# Designing a minibinder against Igni_1272

The target is the UPF0179 protein Igni_1272 from Ignicoccus hospitalis, or possibly one domain of it.

Target sequence: MKKVLPVPKEFKPGDRFVAVGTLPLCEGCMLKERCEEYKRGWIYEVKGKVGLVEHDCKVHGKVVMGEVEEVGIPLILPKRLAIEGATVEYTPSKCTNKKCPHWRDCTAPWGERVKVKVREVLEEVQCPLGLPLVRVIGVPVEVKRRTRRNIKKGKGGHGKRGLAP

Starting binder, 69 residues: MKKLSPEEKKKLKKKFRKLFRKYRRELRKRYGGDSSEFKEKLKALREIFRFMMDLVDNNYPYYLFFPIN

The predicted pose of the binder on its target:
């Protein structure tokens, strides 16, 4: 989905980035609500700039309003499920090896089960247990649910189907 | 996604630690180091930077973006 949101001035069409959220330093900024439209953990792609007006930014120096596309979310799937164009149900791993650099992506990026359409198949993941895992970019299939957030400090909690806030 | 070498990951994490310290100083200046507001905002800052460190460890070669106000 395409949106018009603040982007760093130096970003160019085709650049991709992961949105990580607004910083506490952003309190009082006139663009805060626009920046909060970015979904934390989603990959975005710059499509272009909408205007020439620059805004000061405490983090990036200068931002401009730009067109961005929501590309999807990164997740790790078993290789047998990582088929471009397929819709798969993602089930977080129950792996307990928290020292693994992939642990967060394998166990908790979305809390619970979610259906995603595999948009891009990326690299093979080096699993310490030797499991055949692949990183992909998936687009959540939005499914309405009654409970879409947890109140528990962001620890895993129940993720809604469709995932995106 | 481009896989980062161990050296590239170390450099990027070092850059992020420097950036974290800069923002922590700015928060302390704005709210006062003993205030409950500073402590709350520092906790949020740590969470975001931990998330960024996880992205580096998972070989996310794209630019990291902090949507800003």
């Amino acid at each position: 989905m395409k949106k018009v949101l603040p982007v760093p001035k130096e970003f160019k069409p085709g650049d991709r980035f992961v949105a990580v959220g607004t910083l506490p330093l952003c309190e009082g900024c006139m663009l805060k609500e626009r920046c909060e439209e970015y979904k934390r953990g989603w990959i975005y792609e710059v499509k272009g700039k909408v205007g020439l007006v620059e805004h000061d930014c405490k983090v990036h120096g200068k931002v401009v309003m730009g067109e961005v596309e929501e590309v999807g979310i990164p997740l790790i799937l078993p290789k047998r499920l990582a088929i471009e164009g397929a819709t798969v149900e993602y089930t977080p791993s129950k792996c307990t090896n928290k020292k693994c650099p992939h642990w967060r992506d394998c166990t908790a990026p979305w809390g619970e089960r979610v259906k995603v359409k595999v948009r891009e198949v990326l690299e093979e993941v080096q699993c310490p247990l030797g499991l055949p895992l692949v990183r992909v970019i998936g687009v959540p299939v939005e499914v309405k649910r009654r409970t879409r957030r947890n109140i528990k400090k962001g620890k895993g909690g129940h993720g809604k189907r469709g995932l995106a806030p | 996604m481009k896989k980062l070498s161990p050296e590239e990951k170390k450099k990027l994490k070092k850059k992020f630690r420097k950036l974290f310290r800069k923002y922590r100083r700015e928060l302390r200046k704005r709210y006062g180091g003993d205030s409950s507001e500073f402590k709350e905002k520092l906790k949020a800052l740590r969470e975001i930077f931990r998330f960024m460190m996880d992205l580096v460890d998972n070989n996310y070669p794209y630019y990291l973006f902090f949507p800003i106000n």

The target's site combines a hydrophobic stretch (V18, V20, L23, P24 and L25) with K58, V59 and H60, and with a charged patch formed by R104, D105 and R135. The binder meets it with two helices and a tail loop rich in aromatic residues. All structures and outcomes here are computed, and none has been checked by experiment. Each candidate is made from, and compared with, the working design, meaning the best one so far.

1. Would the K3I/Y23W/Y63F/L64Q variant outcompete the starting binder for the target? Yes, it is predicted to, and it becomes the working design. In the first helix, W23 keeps tyrosine's contacts with target L23 and L25 but leaves V59. In the tail, F63 loses a backbone hydrogen bond to target V18, while Q64 grazes target F11, R16 and F17. Binder I3 has no lasting partner. The broad tryptophan ring may suit the leucines, but no change is isolated.

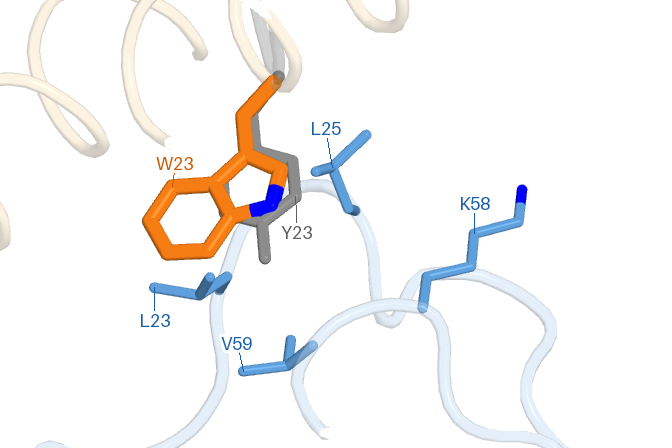
Y23W beside target L23, L25, K58 and V59, with the old side chain gray, the new one orange and target residues blue. Only one of the repeated predictions is pictured each time, with dashes for its possible hydrogen bonds; the discussion ignores those that don't recur across predictions.

2. Is the E26F/R30D/F51V/F63K variant worth pursuing for binding? No, it is predicted to bind worse. In the second helix, F51 lies against target V20, R40, G41 and R104; the smaller valine meets only target P165 as the binder shifts. Binder D30 forms a salt bridge with target K58, F26 stays on target L25, and K63 makes no steady contact. Losing the ring at 51 may outweigh the better charge pairing.

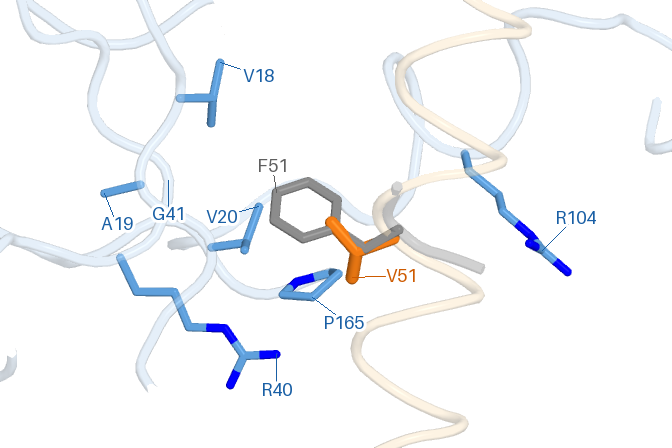
F51V with target V20, R40, G41, R104 and P165.

3. Does R30S/L55M/P61L/F66W improve or worsen binding to the target? It worsens it, by prediction. Binder W66 spreads over target residues including L23, V59 and H60, and L61 pairs its backbone with target V18, which binder M55 still touches. However, S30 loses arginine's hydrogen bond to the target E27 backbone, and binder L27 and L45 leave target P24. The tail's gains may come at the helices' expense.

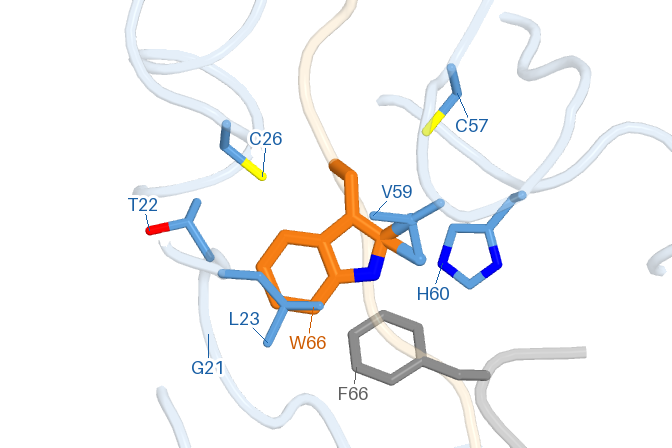
F66W with target L23, V59 and H60, the old binder overlaid on the new pose.

4. What is your best estimate: does K43R/Q64F/F66P/N69Q strengthen, weaken or preserve binding? It preserves it, by the computed estimate, so the working design stays. Binder P66 rests on target V59 and H60, where phenylalanine met V20 and H60, and terminal Q69 reaches target C26, C57 and V59. Binder R43 and F64 find no stable partners. A ring as large as phenylalanine seems dispensable at 66.

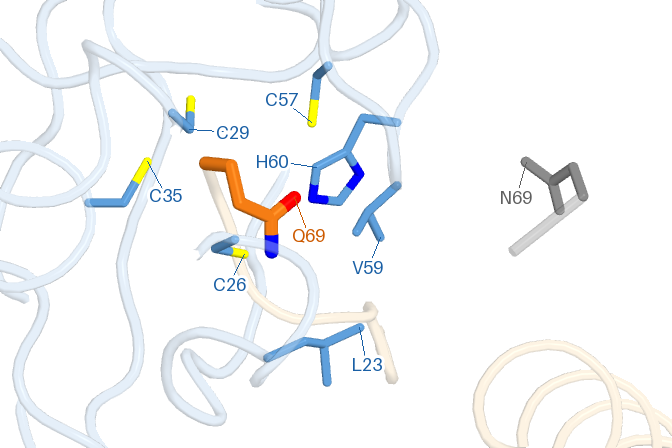
N69Q with target C26, C57 and V59, the old binder overlaid on the new pose.

5. True or false: would P61Q/F66V/P67L outperform the working design in binding? False, it is expected to underperform. In the tail, Q61 and V66 form backbone hydrogen bonds with target V18 and K58 respectively, and position 67 moves from target F11 to C29 and D56. Meanwhile, the first helix loses contacts with target P24 and E27. Removing prolines may also make the tail more flexible and costlier to order.

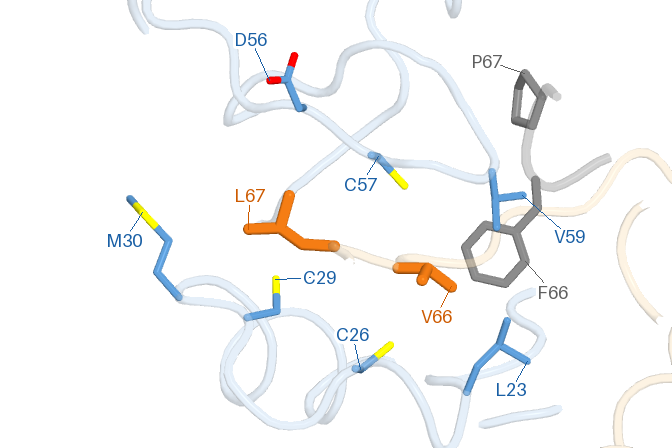
F66V/P67L with target L23, C29, D56 and V59, the old binder overlaid on the new pose.

6. If M1I/L27Y/L55W/Y62L were made, would you call the result a stronger or weaker binder? Far weaker, as modelled, with no reliable placement on the target. Beforehand, binder L27 sits on target P24 and L25, and L55 on target V18. Bulky aromatics may not fit these helical positions, although the changes at M1, which touches target L122, and at lightly engaged Y62 could contribute.

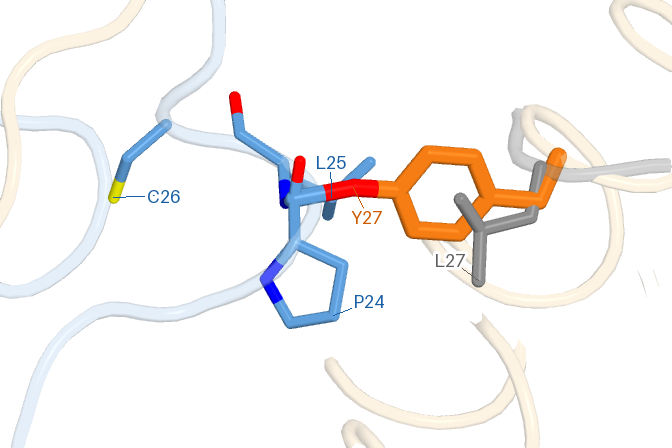
L27Y with target P24, L25 and C26, the old binder overlaid on the new pose.

7. Would the R30V/F51Y/N69Q variant outcompete the working design? Plausibly not; they are evenly matched in prediction, and the changes are dropped. Binder Y51 retains target V20 and R40, consistent with an aromatic ring suiting that surface. V30 cannot make arginine's hydrogen bond to target E27, while Q69 gains target C29, L31, C35 and C57. Extra contacts at the binder's tip again come without a net benefit.

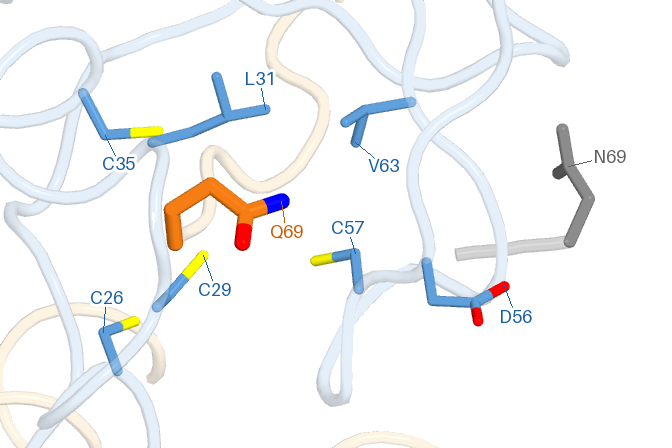
N69Q with target C29, L31, C35 and C57, the old binder overlaid on the new pose.

8. Is the F51L/Y60I/Q64F/F66I variant worth pursuing for binding? No, its predicted binding is far worse, and its position becomes uncertain. It removes the rings that cover target V20 and R40 (binder F51), P74 and R135 (binder Y60), and V20 and H60 (binder F66). Smaller aliphatic side chains may cover these surfaces poorly. Q64F, tolerated in candidate 4, is a less likely cause.

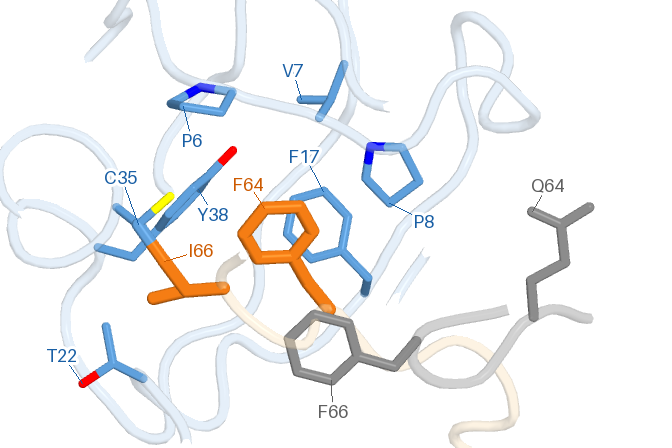
Q64F/F66I with target P8, F17, T22 and Y38, the old binder overlaid on the new pose.

9. Can you tell whether M1I/E26F/R30I/I68R improves or worsens binding? Neither; it looks neutral in the model and is not kept. Binder I1 replaces methionine on target L122, and F26 keeps target L25 while adding K58. I30 gives up the hydrogen bond to target E27 but also removes a positive charge near target K58, effects that may cancel. Binder position 68 remains unengaged.

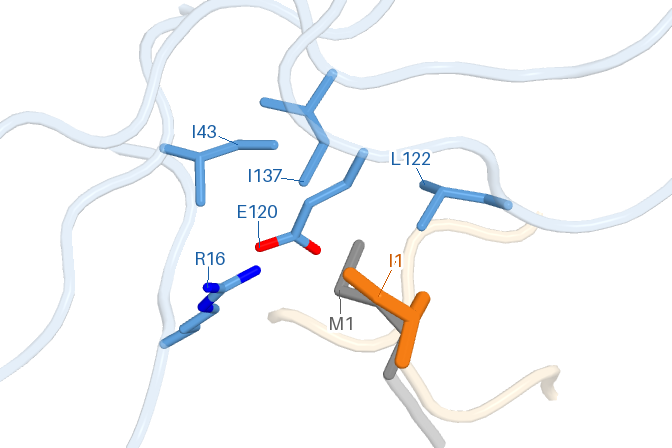
M1I with target R16, I43, L122 and I137.

10. Would you estimate that M1Q/K14R/K15I strengthens, weakens or preserves binding? It strengthens it, by this prediction, and becomes the working design. Binder Q1 only brushes target L122 and E123, where methionine rested on L122. First-helix positions 14 and 15 have no steady target contact before or after. Elsewhere, binder L45 gains target L23, and R50 meets target R104 despite their like charges. The contacts do not clearly explain the gain.

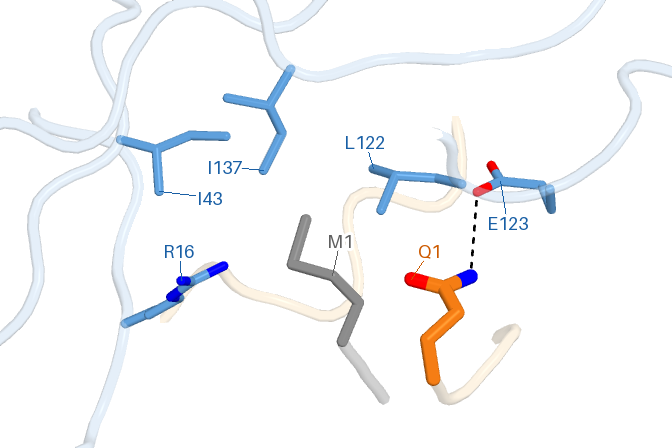
M1Q with target R16, L122, E123 and I137.

11. True or false: would K10R/K29R/D34N/A44E outperform the working design? False, the two are predicted to tie, so nothing carries forward. Binder positions 10, 29 and 34 have no lasting target partners, and second-helix E44 skims target P24 as alanine did. The binder shifts, but these peripheral side chains seem to matter little.

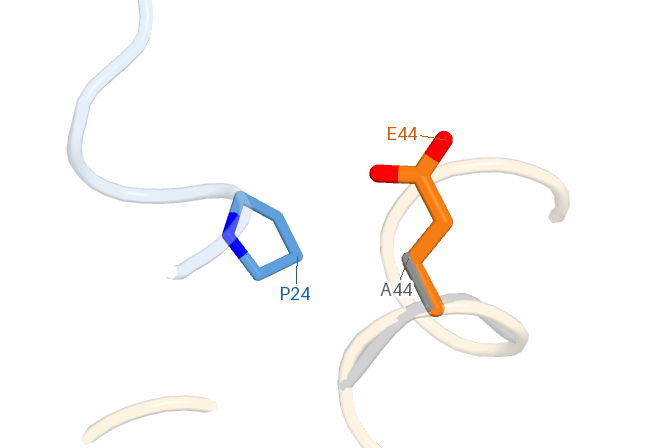
A44E with target P24, the old binder overlaid on the new pose.

12. If W23F/Y62F/F63S/F66P were made, would the binder be stronger or weaker? Neither; it is computed to be comparable, and the working design stands. Binder F23 covers target L23 and L25 and adds V59. F62 takes over target F17 and V18 from binder position 63, whose new serine hydrogen-bonds to the target R16 backbone. P66 lets go of target V59 and H60. The tail appears able to redistribute its contacts.

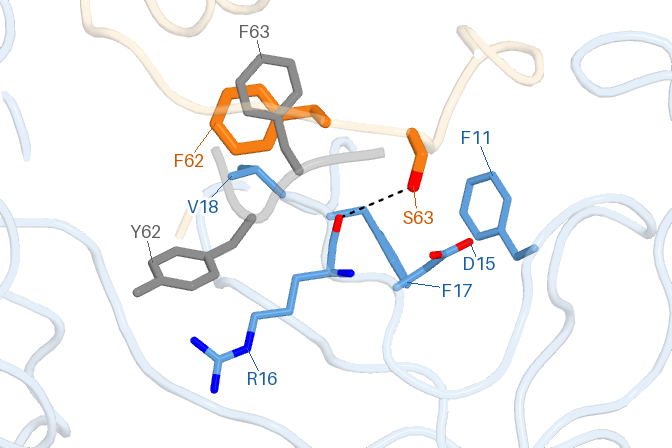
Y62F/F63S with target F11, R16, F17 and V18.

13. Would the W23L/L27M/D54Q variant outcompete the working design? No, it is predicted to lose by a wide margin, without a dependable bound arrangement. Neutral glutamine cannot keep the salt bridge between second-helix D54 and target R104. The other changes remove an aromatic ring and introduce flexible methionine where the first helix covers target L23, P24 and L25. Disturbing either region could account for the loss.

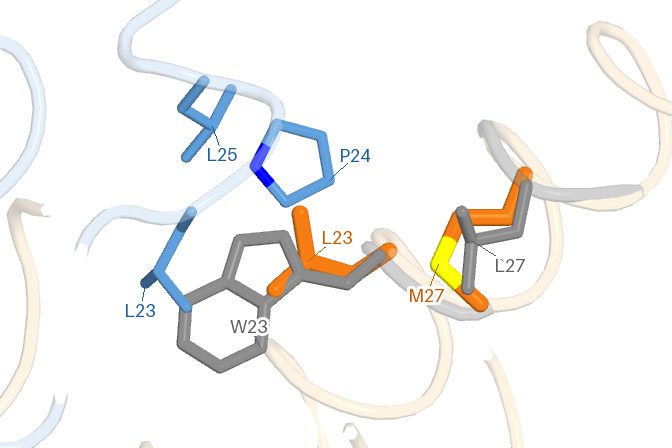
W23L/L27M with target L23, P24 and L25, the old binder overlaid on the new pose.

14. Is the K2R/F16L/A44E/P61S variant worth pursuing for binding? Yes, it is predicted to bind better and becomes the working design. None of the changed residues engages the target, apart from E44 grazing target P24. The binder shifts, however: Q64 now pairs its backbone with target V18 and touches A19, while binder Y62 gains target F17. Replacing proline may let the tail settle along this strand, but candidates 3 and 5 also replace P61 and fare worse, so its removal alone is no sure explanation.

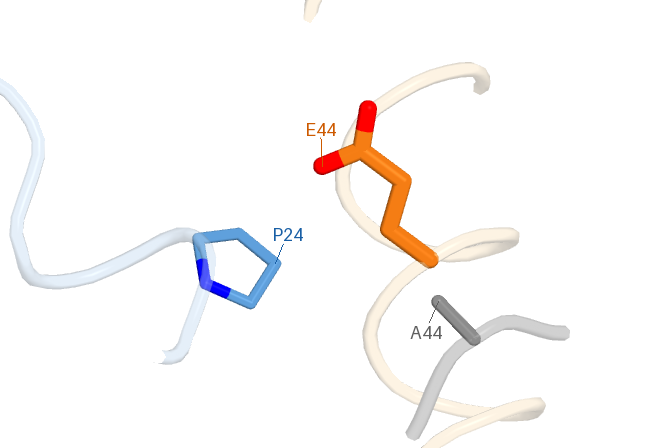
A44E beside target P24.

15. Does Q1M/Y60I/Y62F/Q64F improve or worsen binding? It worsens it greatly in the prediction, leaving no trustworthy pose. Isoleucine cannot reproduce binder Y60's hydrogen bond to target D105 or its ring against P74. F64 lacks the amide that bonds to the backbone of target V20 and G21. Since M1 and F62 are tolerated earlier, positions 60 and 64 are the likelier causes.

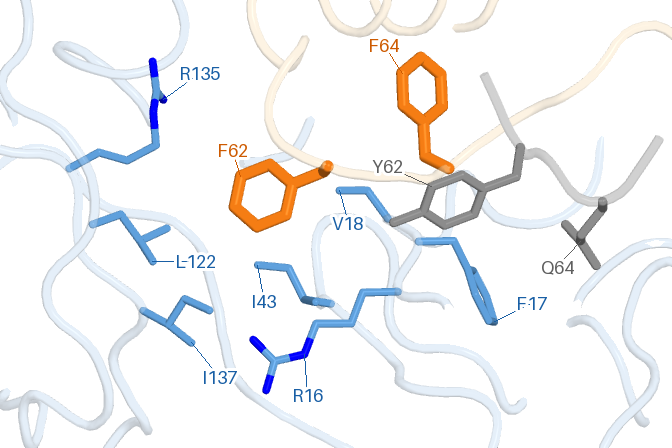
Q64F/Y62F with target R16, F17 and V18, the old binder overlaid on the new pose.

16. By your best estimate, does E26F/N59A/F63Y/Q64Y strengthen, weaken or preserve binding? It weakens it sharply, as computed, and no convincing complex emerges. The changes remove side chains that form a salt bridge with target K58 (binder E26) and hydrogen bonds to the target backbone at P101 (binder N59) and at V20 and G21 (binder Q64). These polar losses plausibly matter more than altering binder F63, which makes only glancing contact.

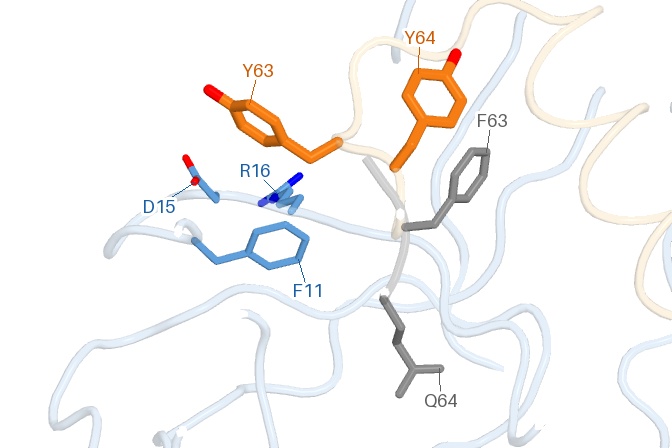
Q64Y/F63Y with target F11, D15 and R16, the old binder overlaid on the new pose.

17. True or false: would Q1M/W23F/Q64P outperform the working design? False, a tie is expected, and the changes are set aside. Binder M1 trades a backbone hydrogen bond to target E123 for contact with L122, and F23 again covers target L23, L25 and V59. P64 loses glutamine's hydrogen bonds but nestles against target V18 and V20. Those bonds therefore seem replaceable, perhaps by compact hydrophobic packing.

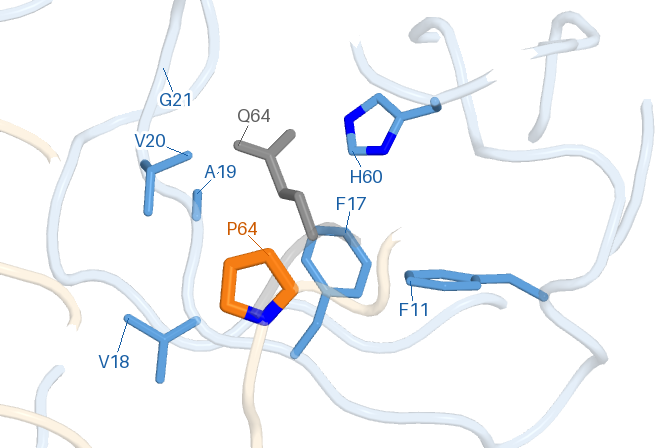
Q64P with target F17, V18, V20 and G21.

18. If Q1M/I3K/W23Y/Q64P were made, would you call the binder stronger or weaker? Weaker, by prediction. M1 behaves as in candidate 17, while P64 touches only target V20. The two candidates differ only at binder positions 3 and 23: K3 loses isoleucine's contact with target P101, and Y23 keeps the target leucines while hydrogen-bonding to the V59 backbone. A more hydrophobic residue appears preferable at one or both positions.

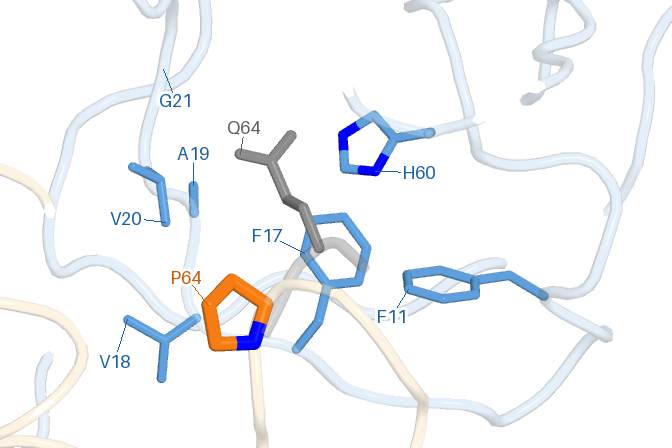
Q64P with target V18, A19, V20 and H60.

The best design overall is candidate 14, which also carries the changes from candidates 1 and 10. It is predicted to bind far better than the start, with moderate confidence in its modelled interface.

Final sequence: QRILSPEEKKKLKRILRKLFRKWRRELRKRYGGDSSEFKEKLKELREIFRFMMDLVDNNYSYFQFFPIN

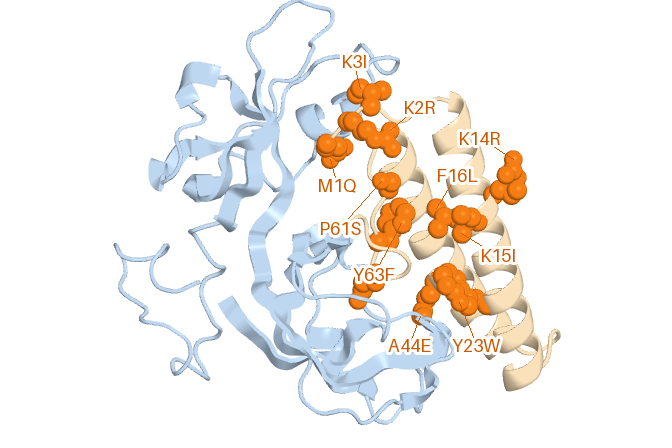
The final complex, with the target pale blue, the binder pale orange and side chains that differ from the start as orange spheres.

Because changes come in groups, preferences at single positions are inferences. In the binder's helices, the predictions favor tryptophan or phenylalanine at 23 and leucine at 27 over target L23, P24 and L25. They also favor an aromatic at 51 against target R40, aspartate at 54 opposite target R104, and leucine at 55 on target V18. Near the binder's start, isoleucine at 3 seems to suit target P101.

In the tail, the predictions favor tyrosine at 60 against target P74 and D105, an aromatic at 62 along target F17 and V18, and glutamine at 64 to bond with the target backbone, though proline can be tolerated there. They argue against combinations that put bulky rings at binder positions 27 and 55, strip the rings from 23, 51 or 60, neutralize D54, or place an aromatic at 64 once it lies along the target strand. Extra tail contacts are not favored when the helices lose their hold on target P24.